# Substitutions in a minibinder against a bacterial DUF3842 family protein

The target was a DUF3842 family protein from bacteria.

Target sequence: MQIAVIDGQGGGIGSALIAKIRSEFGNELDILALGTNALATAAMLKAGANQGATGENAIRVNAPKVAVIFGSLSIVISDALLGELTGVMANAIIESQAPKILLQPNRYNIHLAGCESQPLPYHIAAAIEQFKQLLGVLKHV

Starting binder sequence: SNSARLKILKDMTNEEAEAALLAVRAELGPDVAFIITRESEDEDGNVTYRAQRIDENGEPIPPAQ

The predicted pose of the binder on its target:
């Protein structure tokens, strides 16, 4: 199965997600890195993604094709990431049939009811646990 | 050309790796969408990738004859 990790800016969140996925699953997963810019894509490729593509059209055409989408909640917010996340990108991601496992953002004064503010490693671990539960549903032999 | 190769060295910074991607973009065409696929890793941890132009549906375009 192929999963996507979507990020922008310096690719920090995306890289940390990919590194944790590799630590937990080794090379068992096909990871498509989708960057809003080349720096983010490069960072995610270095972190261990199998494939990478950059830009609005890359996100538009690939978001519908993957089994699961990871990223910050920011990737479904138009003009997030200091404007790097376009409305076209956000729409393609939200309209994908793939489950979205999205981390609580630490920006935009967003408070998720029922969630406590936690460090990034906590949220990454929680995302991996959600993914494991999802894999139990998605049969992946 | 519809494809190119790049190598990302283990000790490259993210910015050096970005420069490698931008060089491939310049080689394939500045307005061209492309996908980068991991092909191999050597004993030193350096990774070779294949860059391929993609069509409007996100599918790799075969190399020119």

All structures and binding effects reported here were computed, and none was measured.

## The binder's helix

Bearing the E18Q substitution, the binder was predicted to bind the target far less strongly than the starting design. Glutamine lay against the target's helical residues A38 and L39 just as glutamate had, while the binder's L21 shifted from the target's L45 toward A38. Since the two side chains are nearly identical in shape, the negative charge may have mattered, although no charged partner was evident.

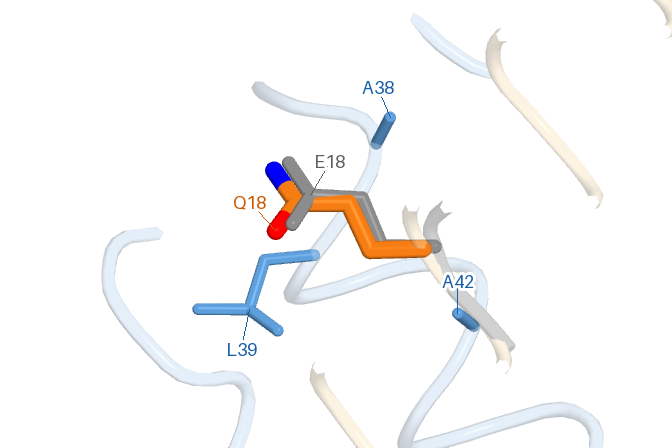
E18Q beside the target's A38, L39 and A42, with the old side chain in gray, the new one in orange and target residues in blue. Only one of the repeated predictions is pictured each time, with dashes for its possible hydrogen bonds; the discussion ignores those that don't recur across predictions.

For the E15D variant, predicted affinity fell relative to the current lead, still the starting design. Glutamate had rested on the target's L39, which the shorter aspartate scarcely reached, and the binder's L21 again left the target's L45. Charge was preserved, so the loss plausibly reflected poorer contact with the leucine.

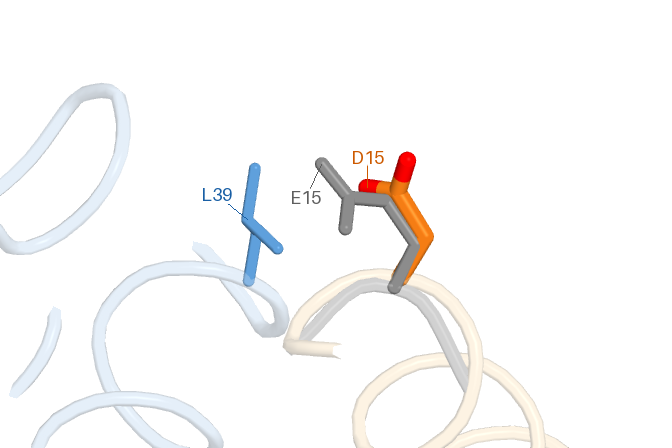
E15D with the target's L39.

One would expect the variant combining M12D, N14W, I36T and E56I to bind much more weakly than the current lead. Tryptophan retained contact with the target's A43 and extended to its G10 and G12, and I56 made backbone hydrogen bonds to the target's N57 and R60. D12 kept the backbone bond to the target's K46. T36 preserved its contacts but set a polar group against the target's L45, one possible cost among changes that could not be separated.

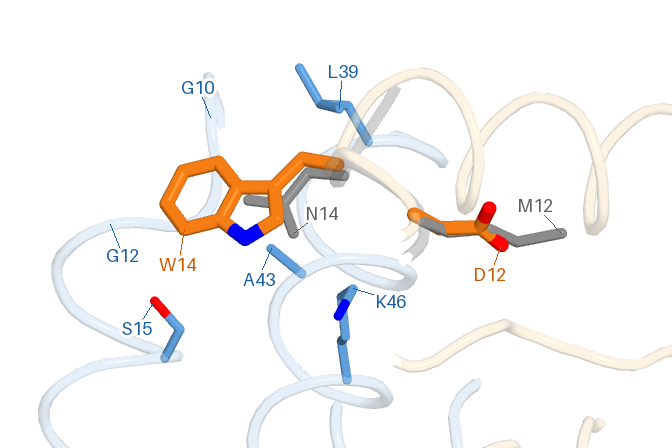
N14W and M12D near the target's G10, G12, A43 and K46.

With E15L, A17S, F34A and E56I together, the binder was modelled as binding far less strongly. Positions 15 and 17 largely withdrew from the target's L39 and K46, respectively, and the binder's L21 lost the target's A42 and L45. A34, like the phenylalanine, only grazed the target's strand. I56 gained a backbone bond to the target's R60, but the binder's N57 lost its bond to the target's K65. Looser packing between the helices was a likely contributor.

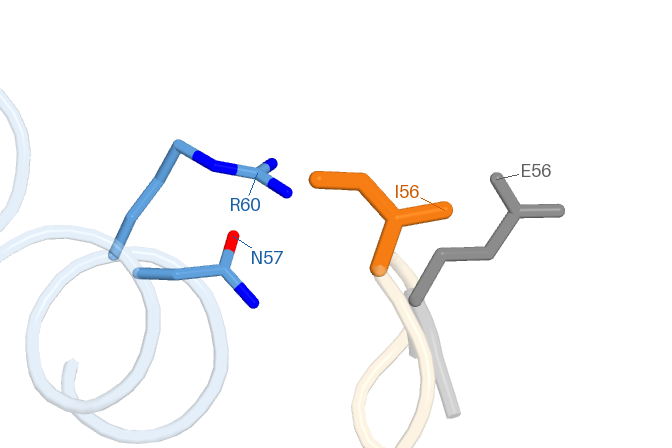
E56I with the target's N57 and R60.

## The loops and the paired strands

For the G58Q variant, computed affinity dropped sharply. The loop glycine had only brushed the target's V61 and K65, whereas glutamine settled against V61; the binder's L21 also lost the target's L45. Glycine allows backbone angles that other residues resist, so the new contact may have come at the price of a strained loop.

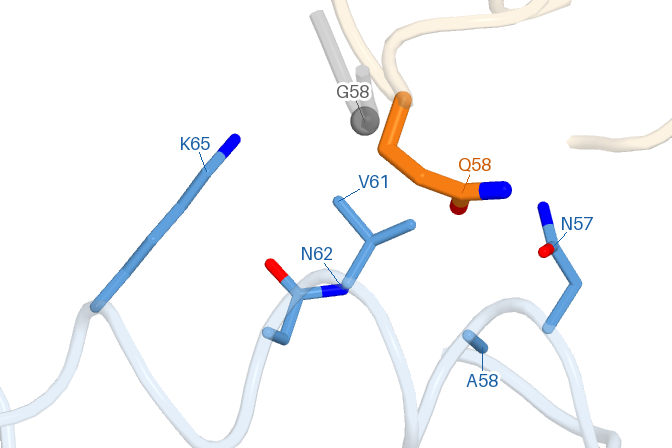
G58Q near the target's V61, N62 and K65.

The variant carrying I8V, T37R, R38K and E56Q would be expected to bind much more weakly. V8 still met the target's K46, K38 kept the backbone pairing with the target's N50, and Q56 added backbone bonds to the target's N57 and R60. Arginine at 37, however, lacked threonine's hydrogen bond to the target's Q51, and the binder's L21 slid from the target's A42 and L45 toward A38. Either loss could have contributed.

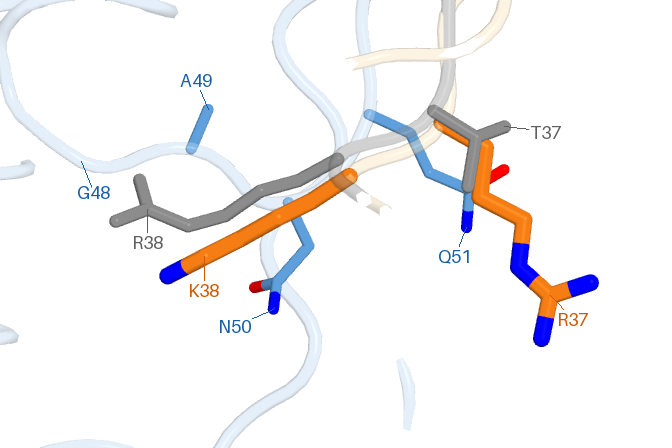
R38K and T37R with the target's N50 and Q51.

Bearing L9Y, the binder was predicted to bind less strongly. Leucine at this loop position had made no lasting contact, and tyrosine only skimmed the target's K46. Apart from the recurring separation of the binder's L21 from the target's L45, the contacts offered little explanation.

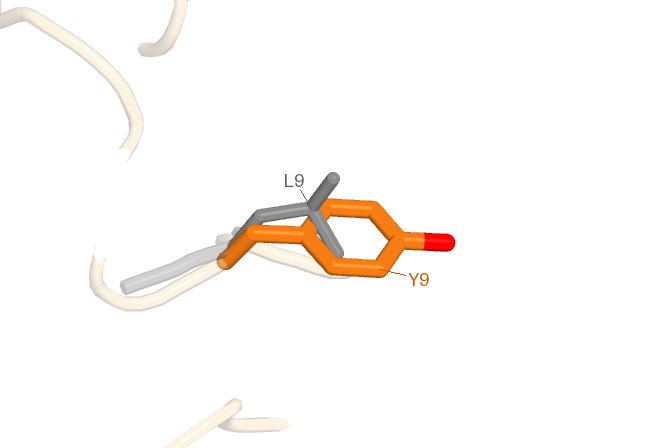
L9Y, with no target residue near enough to be drawn.

For the I36H variant, predicted affinity fell steeply. Isoleucine, in the binder's second strand, had lain against the target's L45 while its backbone paired with the target's G52. Histidine kept both interactions and also pressed on G52, and the binder's I8 replaced L21 against the target's L45. A polar ring probably suited this hydrophobic spot less well than a branched aliphatic side chain, which also favors strand geometry.

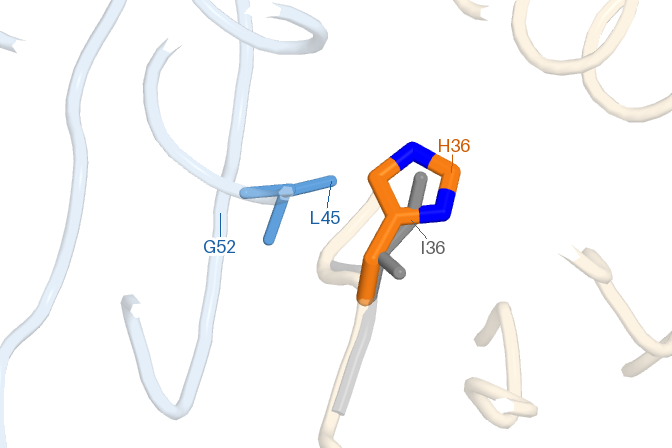
I36H with the target's L45 and G52.

One would expect the I54T variant to bind more tightly, and it became the current lead. Neither isoleucine nor threonine at this position in the third strand touched the target consistently, so the contacts did not explain the gain. Threonine is more polar yet still suits a strand, and it may have acted through the binder's own fold.

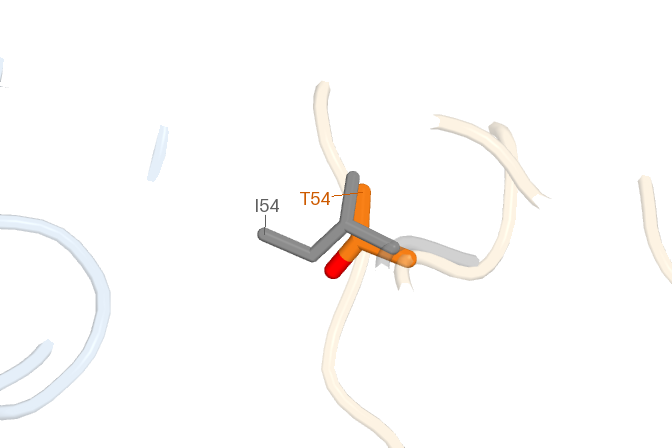
I54T, with no target residue within drawing range.

## Around the target's A43, L45 and Q51

Bearing N14P, V32G, N57D and I61D on the I54T background, the binder was computed to bind less strongly. P14 still met the target's A43, D57 kept the backbone bond to the target's K65, and positions 32 and 61 remained outside the interface. The binder's K10 gained a backbone bond to the target's K46, while L21 lost the target's L45. These modest shifts identified no clear cause.

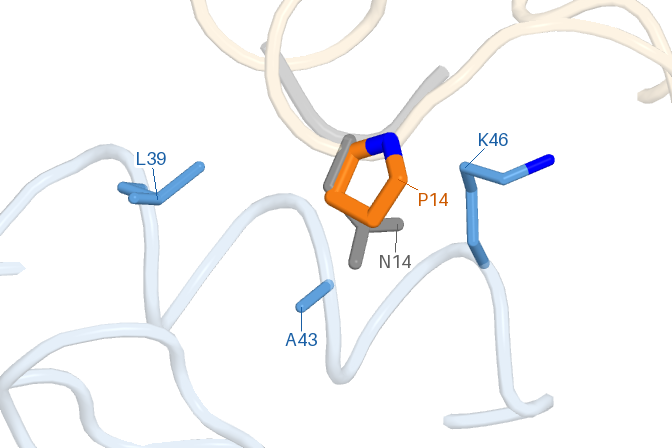
N14P near the target's L39, A43 and K46.

For the variant with N14D, R38Q, Y49Q and N57E, predicted affinity fell greatly. In the current lead these positions had engaged the target's A43, N50, L45 and K65, respectively. The variant could not be placed reliably on the target, so its contacts were unknown. Removing the aromatic ring from beside the target's L45 was one plausible liability.

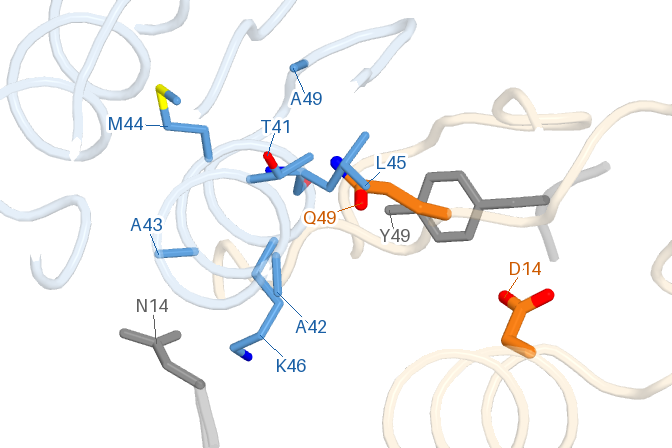
N14D and Y49Q, overlaid on the earlier design's pose, near the target's A43, L45 and K46.

The Y49W variant would be expected to bind more weakly than the current lead. Tyrosine, in the third strand, had both leaned on the target's L45 and hydrogen-bonded to its backbone. Tryptophan kept only the packing, and the binder's I8 also came against that leucine. The larger ring may have fitted poorly, though this variant could not distinguish bulk from the missing bond.

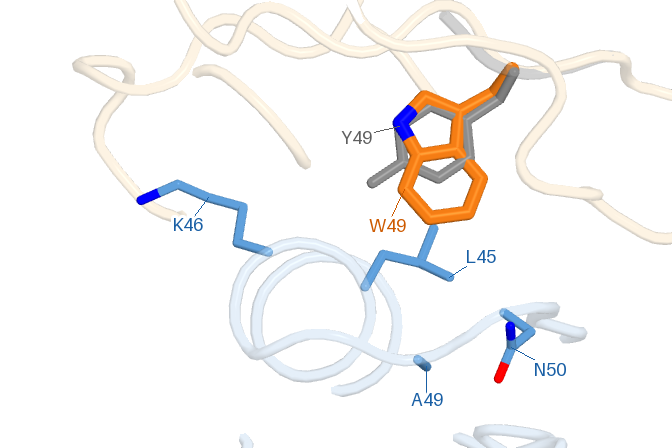
Y49W with the target's L45, K46, A49 and N50.

With I35Q, T37S, E56P and E59K, the binder was predicted to bind far less strongly. Q35 and S37 hydrogen-bonded to the target's Q51 but gave up the packing their predecessors had provided, and P56 added a backbone bond to the target's R60. The charge reversal at 59 abolished the salt bridge to the target's K65. The binder's E15, A17 and L21 also lost the target's L39, K46 and L45, respectively, so the damage appeared widely distributed.

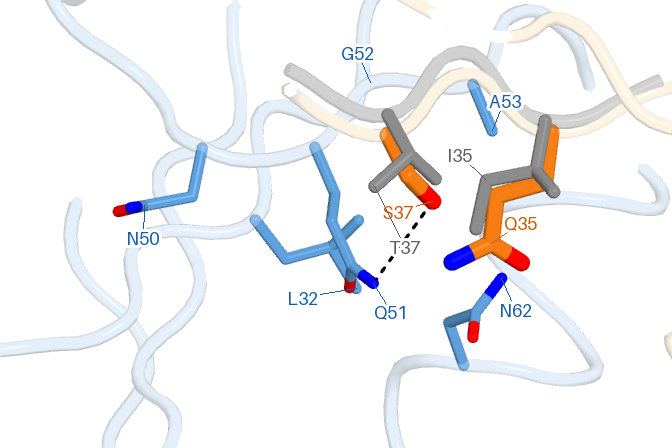
I35Q and T37S with the target's N50, Q51 and G52.

For the variant combining N14A, A33E, F34I and Y49F, computed affinity rose, and it became the current lead. Alanine at 33 had made no stable contact, whereas glutamate lay against the target's N57 and accepted a hydrogen bond from it. A14 kept contact with the target's A43, and I34 remained peripheral. The new polar contact was a plausible source of the gain, but no substitution was isolated.

F49 stayed on the target's L45 without tyrosine's hydrogen bond, which suggested that ring size mattered more than the hydroxyl. The binder's I35 lost the target's Q51, and L21 lost the target's L45, so the latter change, common in weaker variants, was no dependable sign of harm.

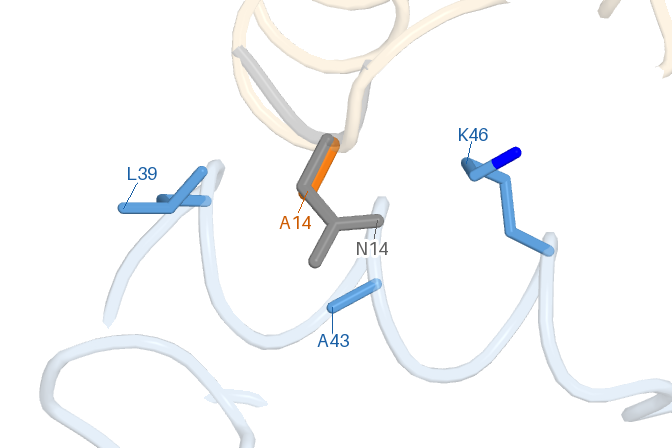
N14A near the target's L39, A43 and K46.

## The target's two contacted helices

One would expect the variant with E18T, F49R, E56T and E59Q to bind much more weakly than this new lead. No trustworthy binding arrangement emerged. The substitutions removed the side chains that had met the target's A38, L39, L45 and K65, and altered a loop residue bonded to the target's N57, so several supports may have failed together.

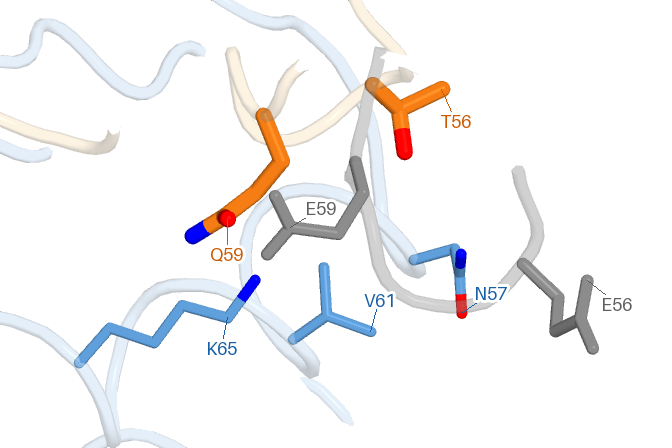
E56T and E59Q, overlaid on the earlier design's pose, near the target's N57, V61 and K65.

Bearing E15M, the binder was modelled as binding less strongly. Although long and hydrophobic, methionine hardly met the target's L39, as had been true of aspartate and leucine. Neither charge nor hydrophobicity alone therefore seemed enough to reproduce glutamate's fit.

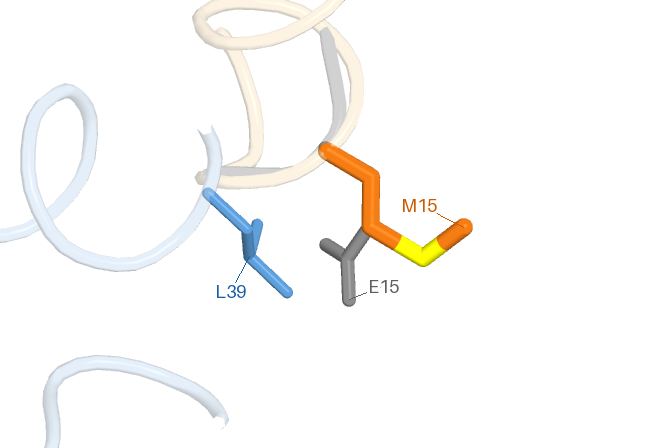
E15M with the target's L39.

For the variant with M12Q, E18M, E33L and T37H, predicted affinity declined sharply. Q12, M18 and H37 preserved their predecessors' contacts, and the binder's K10, L21 and I36 gained contacts with the target's K46, L45 and G52, respectively. L33 exchanged the hydrogen bond to the target's N57 for packing on its A58. That lost bond or the lost charge at 18 may have outweighed the additions.

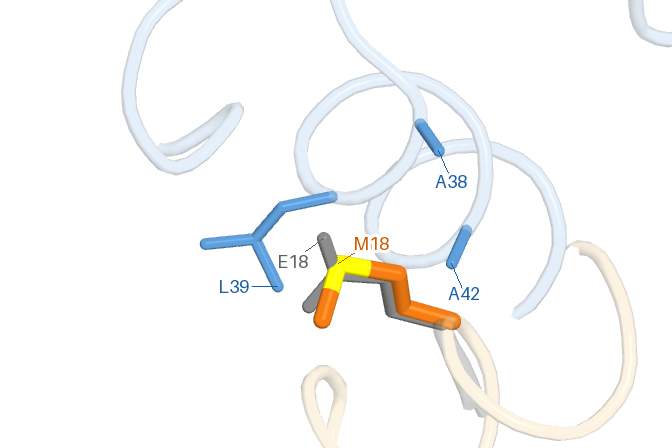
E18M with the target's A38, L39 and A42.

The variant combining I8L, E15R, I36V and N57R would be expected to bind about as tightly as the current lead, which was retained. L8 and R15 made only glancing contact with the target's helix, while R57 kept the backbone bond to the target's K65. V36 maintained the strand pairing and lay against the target's L45 and G52, and the binder's I35 regained the target's Q51. Small gains and losses may have cancelled.

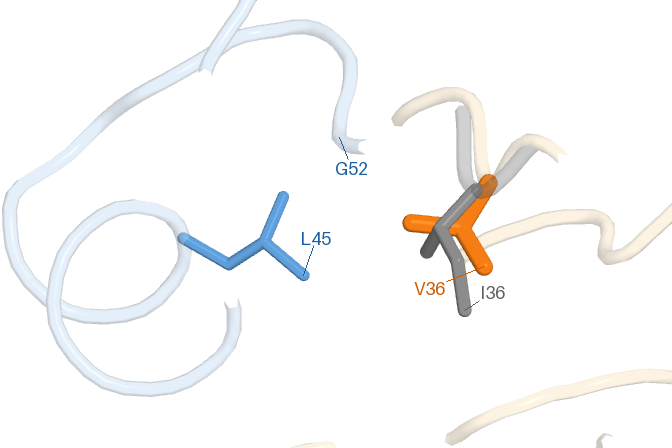
I36V with the target's L45 and G52.

## The binding site as a whole

The best design carried N14A, A33E, F34I, Y49F and I54T. It was predicted to bind far more strongly than the starting design, with a confidently modelled interface.

Final binder sequence: SNSARLKILKDMTAEEAEAALLAVRAELGPDVEIIITRESEDEDGNVTFRAQRTDENGEPIPPAQ

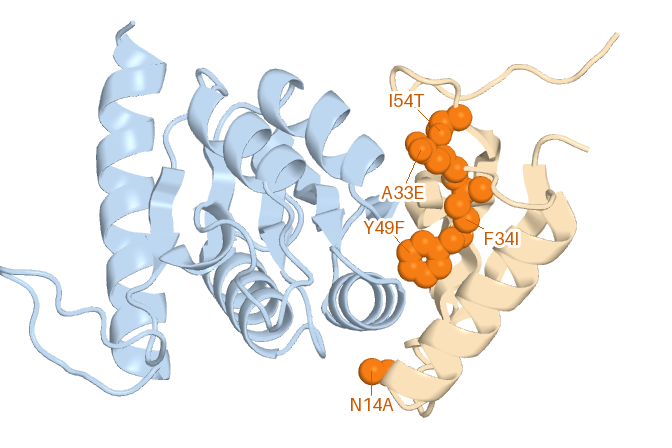
The final complex, with the target in pale blue, the binder in pale orange and side chains that differ from the start as orange spheres.

Against the target's helical face from A38 to K46, the predictions favored glutamate at binder positions 15 and 18, with small alanines at 14 and 17 and leucines at 21 and 22 completing the surface. The target's L45 was best served by isoleucine or possibly valine at 36, and by phenylalanine or tyrosine at 49. Binder residues 36 and 38 paired through their backbones with the target's G52 and N50, while threonine at 37 both packed and hydrogen-bonded with its Q51. At the other helix, the favored design placed glutamates at 33 and 59 against the target's N57 and K65, although neither was tested alone. Glycine at 58 and threonine at 54 were preferred, perhaps for the binder's own conformation.

The predictions argued against neutralizing position 18, putting aspartate or methionine at 15, introducing a polar residue at 36, or enlarging the side chains at 9, 49 and 58. Additional contacts did not by themselves bring stronger predicted binding.